Designing a minibinder against GTP pyrophosphokinase rsh

The target is GTP pyrophosphokinase rsh from Gemmataceae, possibly just one domain of it: MPFEAAALAARAHQHQKRKDNQTPYVSHVFRVCLVVRHTFGFDDPKMLAAALLHDTIEDTTIDCDDIIERFGADVAKWVAALTKDMRLPHDEREAVYAKELATADWQVKALKLADLYDNLSDSKHLSPGGRRKTAGKARFYLDAIRQALPDQIRPALALVEQRLTELERSLTP

The starting minibinder is: SQLERYRRRVERYTRRVAEYRRQIEEFERNGGRGDPEQDYLDRIMLRWYTRRADYLRMEIRELERQQ

Structure prediction before any mutation:
């Protein structure tokens, strides 16, 4: 399951770059998968596949039918829950997404925490303004995720908060 | 063509929306006695297909203006 998800993610993101315009975007989803498995300690193959695929619906031409057929309903529902409503203007889009995260299943919250962990950890190439924006977005999503926080992801939340604090500390003179 | 591919996707997604809507309505008529995990999935899929179909309609309109 995760190996096939890695191959699909590589094809789906093959022309996409990170904000540095150099690093292939697929490196982000590989690191998110590693965060789920090794940093957070979740070994469910479905969660690992969802980590690899979490941006494919939003960023590529892959749809939920493709994911259901290849990986099953659980992977599809988690990836769909991580997909933003692109119909909306930016601020409304973010507010709706955060509200949906607040009531999401623990697997969705864990996957988003892994995404945040990677973004916070992989921020040294950004300007100080970019790092401040990254920290602000992370705090915004963490405030949503901690609502009715499932017990099994409390350690993962703490690790992300520690990474956020480290980034914020680096921004003060 | 890209326009024709998008139109076919919108048709498919519209049918998916109708299907998921009917399943949700059936769950509600049954007083919530059906499978709650399936109902949760249906609501997520309904939301996604609705949002994606609307977004593709916006893209189709833009492509039609460029022709």
């Amino acid at each position: 399951m995760p190996f096939e998800a890695a191959a699909l993610a590589a094809r789906a993101h093959q022309h996409q770059k990170r904000k540095d315009n150099q690093t292939p975007y697929v490196s982000h989803v590989f690191r998110v998968c590693l965060v789920v498995r090794h940093t957070f300690g979740f070994d469910d193959p479905k969660m690992l596949a969802a980590a690899l695929l979490h941006d494919t619906i939003e960023d590529t031409t892959i749809d939920c039918d493709d994911i259901i057929e290849r990986f099953g309903a659980d992977v599809a529902k988690w990836v769909a829950a991580l997909t933003k409503d692109m119909r909306l203007p930016h601020d409304e889009r973010e507010a709706v997404y955060a509200k949906e995260l607040a009531t999401a299943d623990w697997q969705v919250k864990a996957l988003k925490l892994a995404d945040l962990y990677d973004n916070l950890s992989d921020s040294k190439h950004l300007s100080p303004g970019g790092r401040r924006k990254t920290a602000g977005k992370a705090r915004f999503y963490l405030d949503a995720i901690r609502q009715a926080l499932p017990d099994q992801i409390r350690p993962a939340l703490a690790l992300v908060e520690q990474r956020l604090t480290e980034l914020e500390r680096s921004l003060t003179p | 063509s890209q326009l024709e591919r998008y139109r076919r996707r919108v048709e498919r997604y519209t049918r998916r929306v109708a299907e998921y809507r009917r399943q949700i309505e059936e769950f509600e008529r049954n007083g919530g006695r059906g499978d709650p995990e399936q109902d949760y999935l249906d609501r997520i899929m309904l939301r996604w297909y609705t949002r994606r179909a609307d977004y593709l309609r916006m893209e189709i309109r833009e492509l039609e203006r460029q022709q």

All the structures and binding effects here come from computation, and none has been measured.

1. The first design makes the replacement I44K in the binder's second helix, where Ile44 only grazes the target's Lys77 and Ala80. Predicted affinity turns out lower, so the starting sequence remains the working design. The variant cannot be placed on the target with confidence. One possible reason is that the new lysine brings a positive charge too near Lys77.

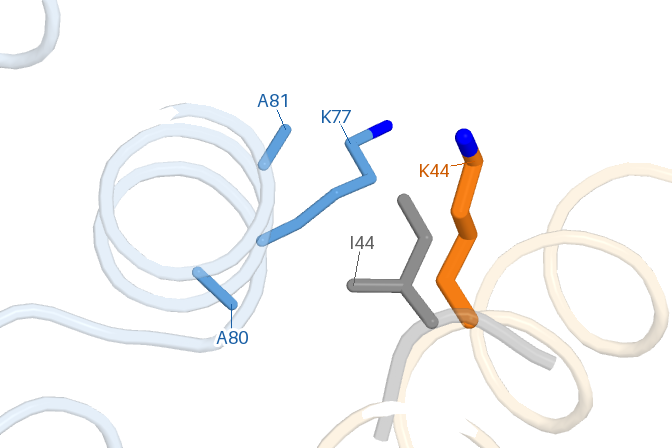
I44K beside target Lys77, Ala80 and Ala81, with the old side chain in gray, the new one in orange and target residues in blue. Throughout, dashed lines are the polar contacts of just the one model drawn; the text goes by what most predictions agree on, which may be fewer bonds.

2. T50I changes a second-helix threonine that brushes the target's Arg87. Modelled binding is essentially unaffected, and the replacement is not kept. Isoleucine makes equally faint contact, while a few interactions elsewhere come and go. Position 50 seems too peripheral for a more hydrophobic side chain to matter.

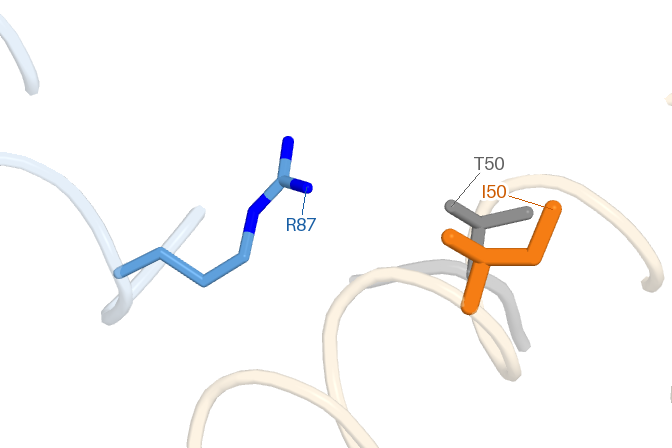
T50I next to the target's Arg87.

3. Y49K replaces a second-helix tyrosine that rests against the target's Cys64 and Asp65 and hydrogen-bonds to the latter. The predicted complex is about equally stable, and the working design retains Tyr49. Lysine forms salt bridges with target Asp63 and Asp65, but among other shifts, the binder's Arg12 and Tyr13 lose their bonds to those same aspartates. The gains and losses may simply cancel.

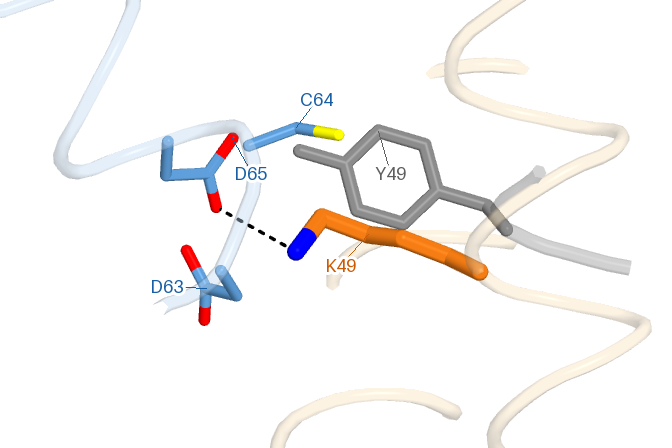
Y49K with target residues Asp63, Cys64 and Asp65.

4. M58D puts an aspartate late in the second helix, where Met58 lightly touches the target's Arg87. It is a loss for predicted binding, and Met58 stays. No reliable bound arrangement emerges. An acid near an arginine looks attractive on paper, but aspartate may be too short to reach, and it supports a helix less well than methionine.

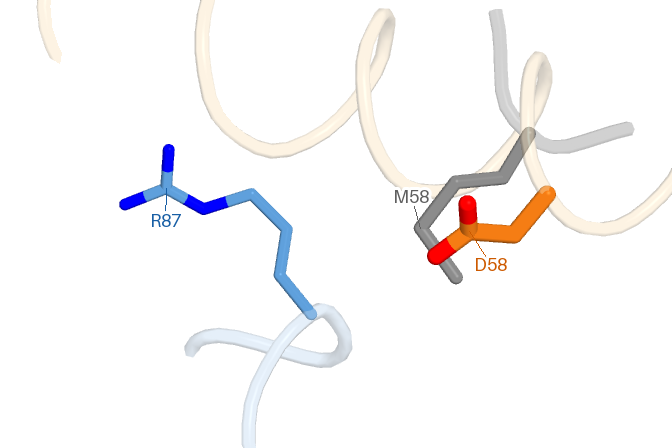
M58D near the target's Arg87.

5. M58Y tries an aromatic ring in place of the same methionine at the edge of target Arg87. This variant is expected to bind worse and is dropped. Its position on the target is uncertain, so contacts offer no explanation. With both a small acid and a bulky ring faring poorly, methionine's flexibility may be what suits this spot.

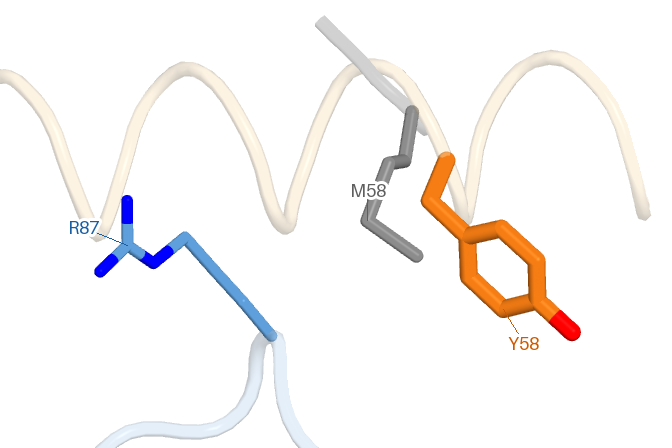
M58Y near the target's Arg87.

6. R52D reverses the charge of a second-helix arginine that has only glancing contact with the target's Ile57 and Thr60. Computed affinity comes out lower, so Arg52 remains. There is no dependable model of the complex, but the neighboring target surface carries Asp63 and Asp65, which could repel another acid.

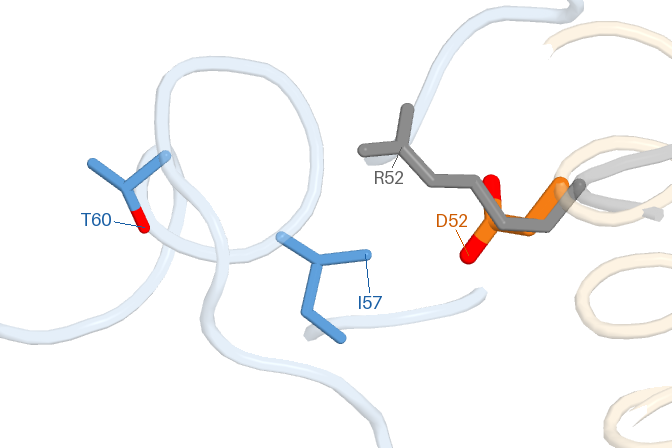
R52D laid onto the earlier design's pose, with target Ile57 and Thr60.

7. R16M moves to the first helix, replacing an arginine that forms a salt bridge with the target's Asp65. Predicted binding suffers, and the working design is unchanged. The variant finds no convincing placement. Methionine is long like arginine but offers neither a charge nor a hydrogen-bond donor, which probably makes it a poor partner for the aspartate.

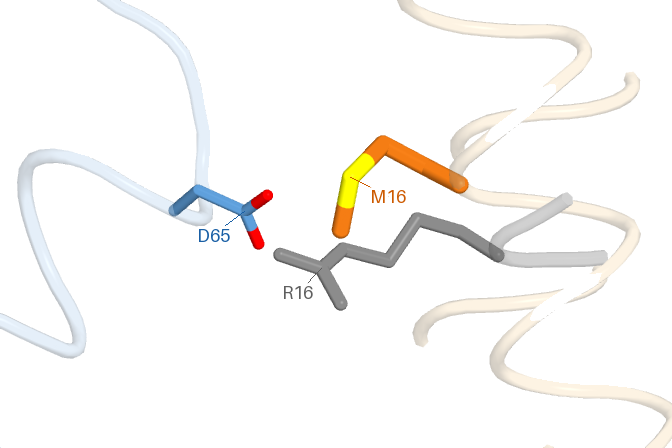
R16M opposite the target's Asp65.

8. D54Y replaces a second-helix aspartate that lies against the target's Arg87 and makes a salt bridge with it. Following this replacement, the complex is predicted to be less stable, so Asp54 stays. The tyrosine's contacts cannot be read with confidence. Losing the charge pair is a plausible cause, though the added bulk could also contribute.

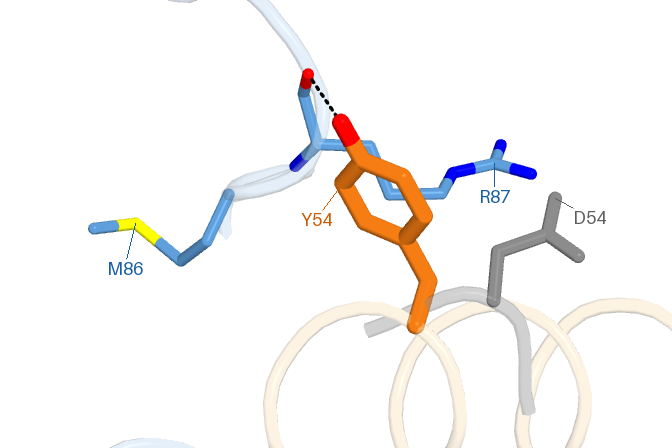
D54Y with target residues Met86 and Arg87.

9. W48H changes the ring in the middle of the second helix, where Trp48 nestles against the target's Ile57, Cys64 and Ala80. It is a large gain for predicted binding, and this becomes the working design. Histidine touches the same three residues, while binder Leu41 now reaches target Ala73 and binder Tyr55 reaches target Arg87. Those new contacts lie on either side of position 48, suggesting that the smaller ring lets the whole helix settle more closely.

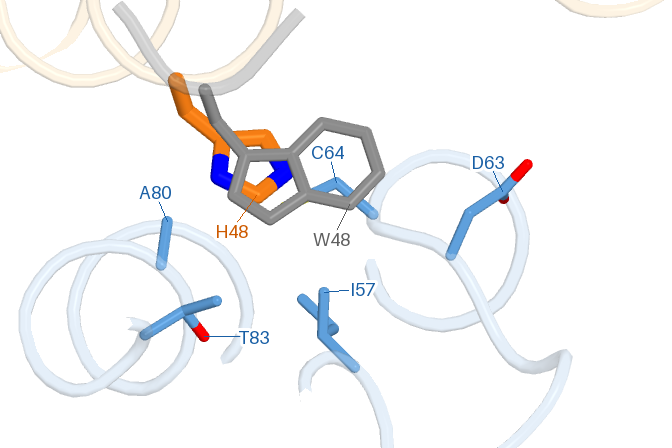
W48H among target residues Ile57, Asp63, Cys64, Ala80 and Thr83.

10. M45T shortens a second-helix methionine that spans the target's Cys64 and Lys77. The variant is predicted to bind far worse and is set aside. Threonine keeps the Cys64 contact but loses Lys77. Among other changes, binder Arg12 gives up its salt bridge to target Asp65, and binder Glu37 ends up near the like-charged target Asp74. A short, branched side chain probably cannot fill the space that methionine occupies.

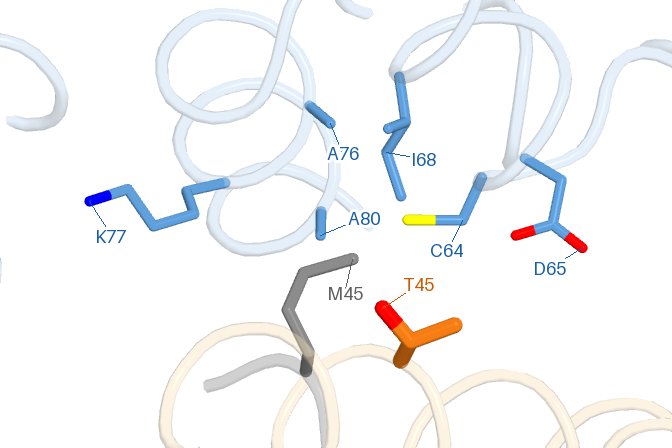
M45T with target Cys64, Asp65, Ile68, Ala76, Lys77 and Ala80.

11. R9A trims a first-helix arginine that, in the working design, hydrogen-bonds to the backbone of target Thr61 and pairs with target Asp63. Modelled affinity turns out lower, and Arg9 is retained. Alanine makes no consistent contact with the target, so the likely cost is removing those interactions with nothing to take their place.

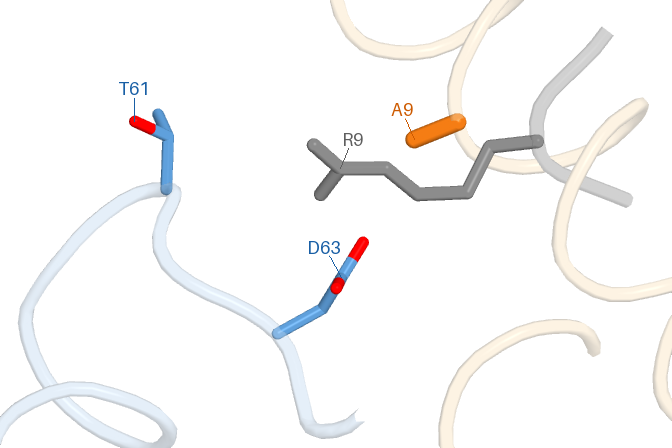
R9A beside the target's Thr61 and Asp63.

12. R51E reverses a charge in the second helix. Arg51 forms salt bridges with the target's Asp85 and Glu100, although it also lies against the target's positively charged Arg87. Computed binding suffers badly, and the replacement is discarded. Glutamate still touches Asp85 and Arg87, but both bridges are gone and its negative charge now sits close to Asp85. The two target acids appear to matter more here than the one arginine.

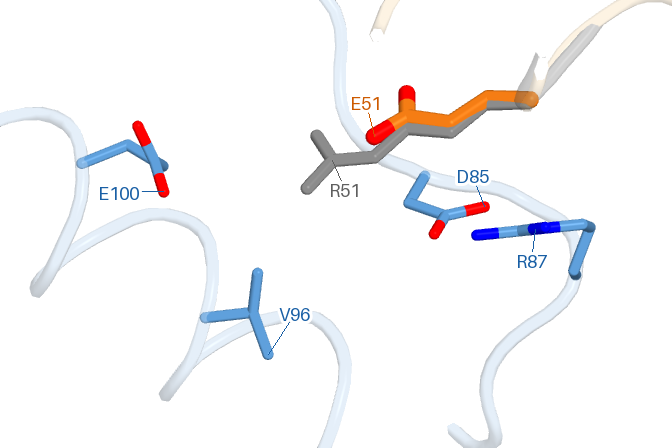
R51E with target residues Asp85, Arg87, Val96 and Glu100.

13. Y13E replaces a first-helix tyrosine that leans on the target's Asp63 and hydrogen-bonds to it. The modelled complex is less stable, so Tyr13 stays. Glutamate loses both interactions and places its own negative charge beside Asp63. Exchanging a hydrogen-bond donor for a repelling group probably accounts for the decline.

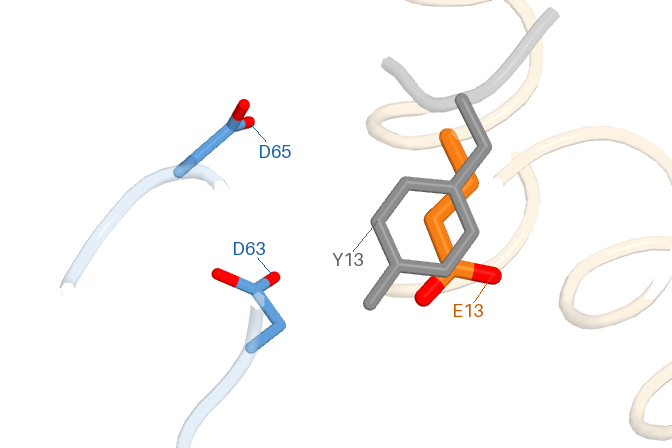
Y13E opposite the target's Asp63 and Asp65.

14. Y55E replaces the second-helix tyrosine that lies across the target's Met86 and Arg87. It is a large loss for predicted binding and is not carried forward. No trustworthy bound structure results. Glutamate could in principle pair with Arg87, but this target loop seems to prefer a broad ring against its long side chains.

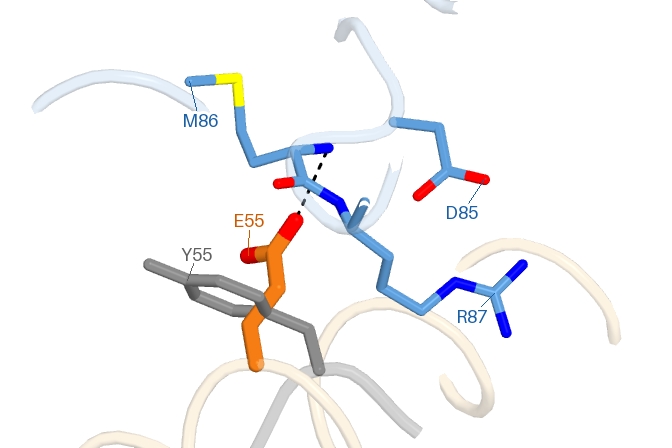
Y55E beside target Asp85, Met86 and Arg87.

15. L41F enlarges a leucine early in the second helix that contacts the target's Ala73 and Lys77. The variant is expected to bind far better, and Phe41 joins His48 in the working design. Phenylalanine keeps both contacts and adds target Ile68, while binder Arg52 comes to rest on target Ile57. The larger ring probably covers hydrophobic surface that leucine cannot reach.

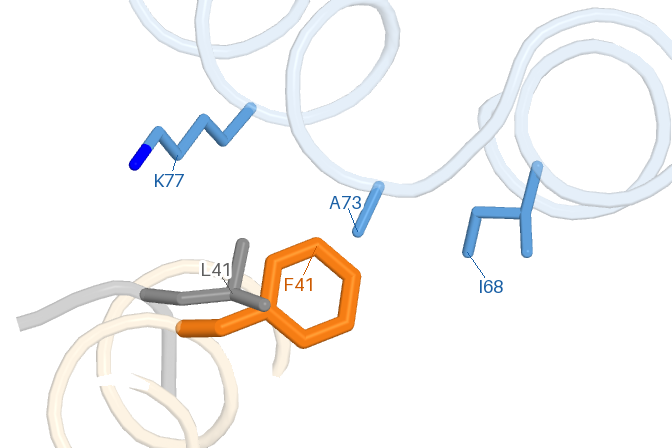
L41F among the target's Ile68, Ala73 and Lys77.

16. Y13H puts histidine in place of the tyrosine that touches and hydrogen-bonds to target Asp63. Predicted affinity is about unchanged, and the working design keeps Tyr13. Histidine reproduces both interactions. Together with Y13E, this suggests that the position needs a hydrogen-bond donor, and that either ring can supply one.

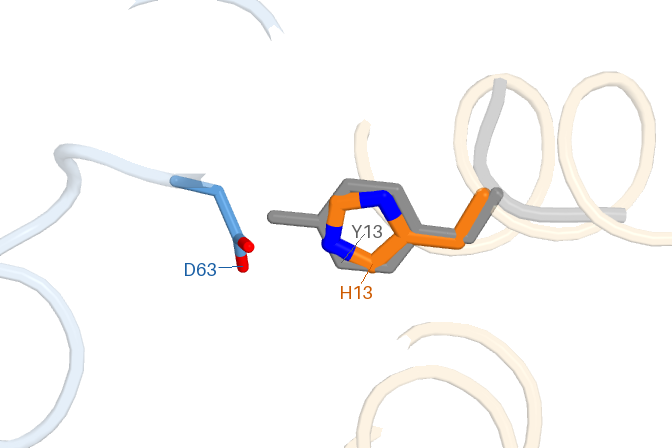
Y13H next to the target's Asp63.

17. R9L revisits Arg9, which in the current working design only skims the target's Thr61. Modelled binding is largely unaffected, and the replacement is not adopted. Leucine has no lasting contact with the target, just like alanine earlier. The different outcome may arise because Arg9 now has little to lose, though the two replacements are made in different backgrounds and cannot be compared directly.

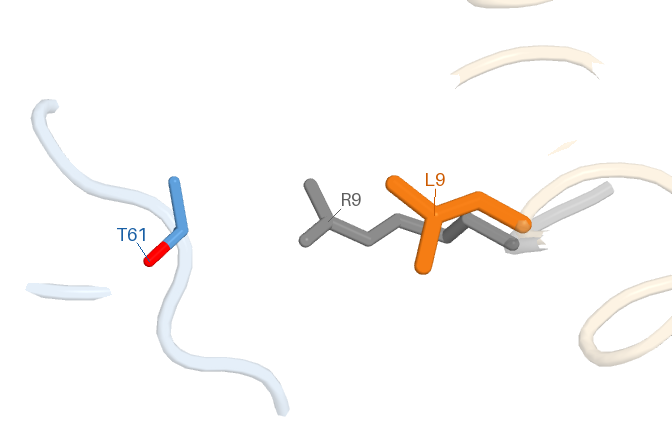
R9L near the target's Thr61.

18. R16Y exchanges the arginine that pairs with target Asp65 for a tyrosine. The predicted complex is more stable, and Tyr16 enters the working design. Tyrosine both hydrogen-bonds to Asp65 and presses against it, and elsewhere binder Tyr40 gains contact with target Asp105. A polar bond combined with a close fit seems to serve better than the salt bridge alone.

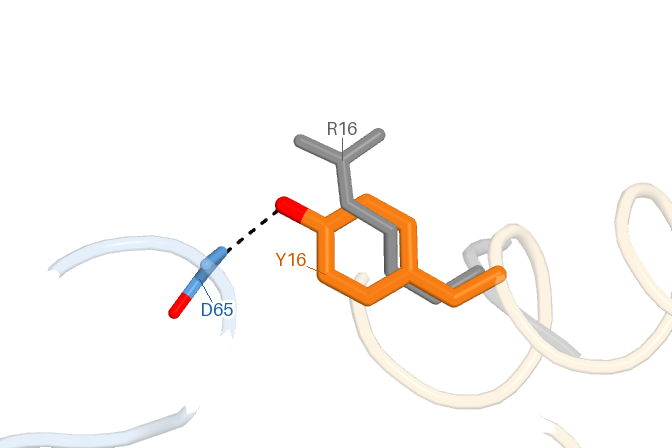
R16Y opposite the target's Asp65.

19. Y16K restores a positive charge at that position, replacing the tyrosine that sits against target Asp65 and bonds to it. This is a loss for computed binding, so Tyr16 stays. Lysine touches Asp65 but forms neither a hydrogen bond nor a salt bridge. Across arginine, methionine, tyrosine and lysine, what appears to count is actually making a polar bond to the aspartate, which charge alone does not guarantee.

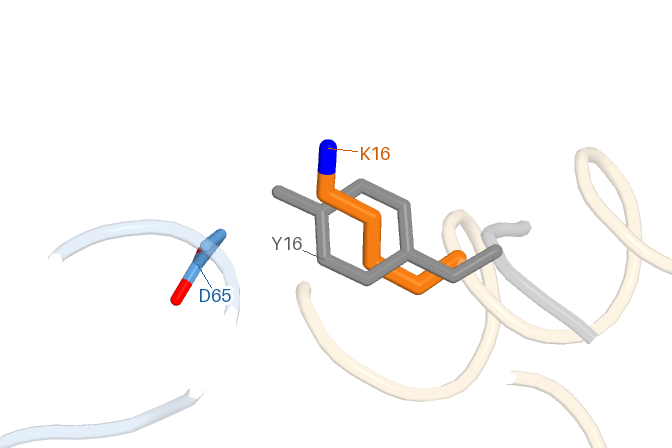
Y16K opposite the target's Asp65.

The best design overall carries W48H, L41F and R16Y. It is predicted to bind far better than the starting minibinder, and its interface is modelled with confidence.

Its sequence is: SQLERYRRRVERYTRYVAEYRRQIEEFERNGGRGDPEQDYFDRIMLRHYTRRADYLRMEIRELERQQ

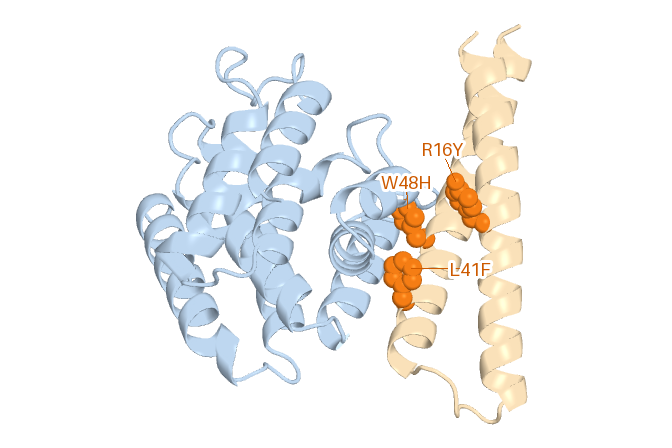
The whole final complex, with the target in pale blue, the binder in pale orange and the side chains changed by R16Y, L41F and W48H as orange spheres.

The predictions favor a binder whose second helix fits closely along the target, with side chains sized to each site. Binder position 41 suits a large hydrophobic ring that reaches target Ile68, Ala73 and Lys77. Position 45 suits a long, flexible side chain spanning target Cys64 and Lys77. Position 48 does better with compact histidine than with tryptophan against target Ile57, Cys64 and Ala80, and in the final model that histidine also hydrogen-bonds to target Asp63.

Around this center, the models favor partners for the target's charged residues. Its Asp63 and Asp65 are well served by hydrogen-bonding rings, tyrosine or histidine at binder position 13 and tyrosine at 16, alongside salt bridges from binder Arg12 and Arg52. Further along, binder Arg51 pairs with target Asp85 and Glu100, binder Asp54 pairs with target Arg87, and binder Tyr55 covers target Met86 and Arg87.

The changes to avoid, going by these predictions, are acids at binder positions 13, 51, 52, 55 and 58, lysine at 44, tyrosine at 54 or 58, and a short side chain such as threonine at 45. Position 16 should not lose its polar bond to target Asp65. Positions 49 and 50 tolerate the replacements tried, as position 9 tolerates leucine once its contacts have faded, but none of these improves predicted binding.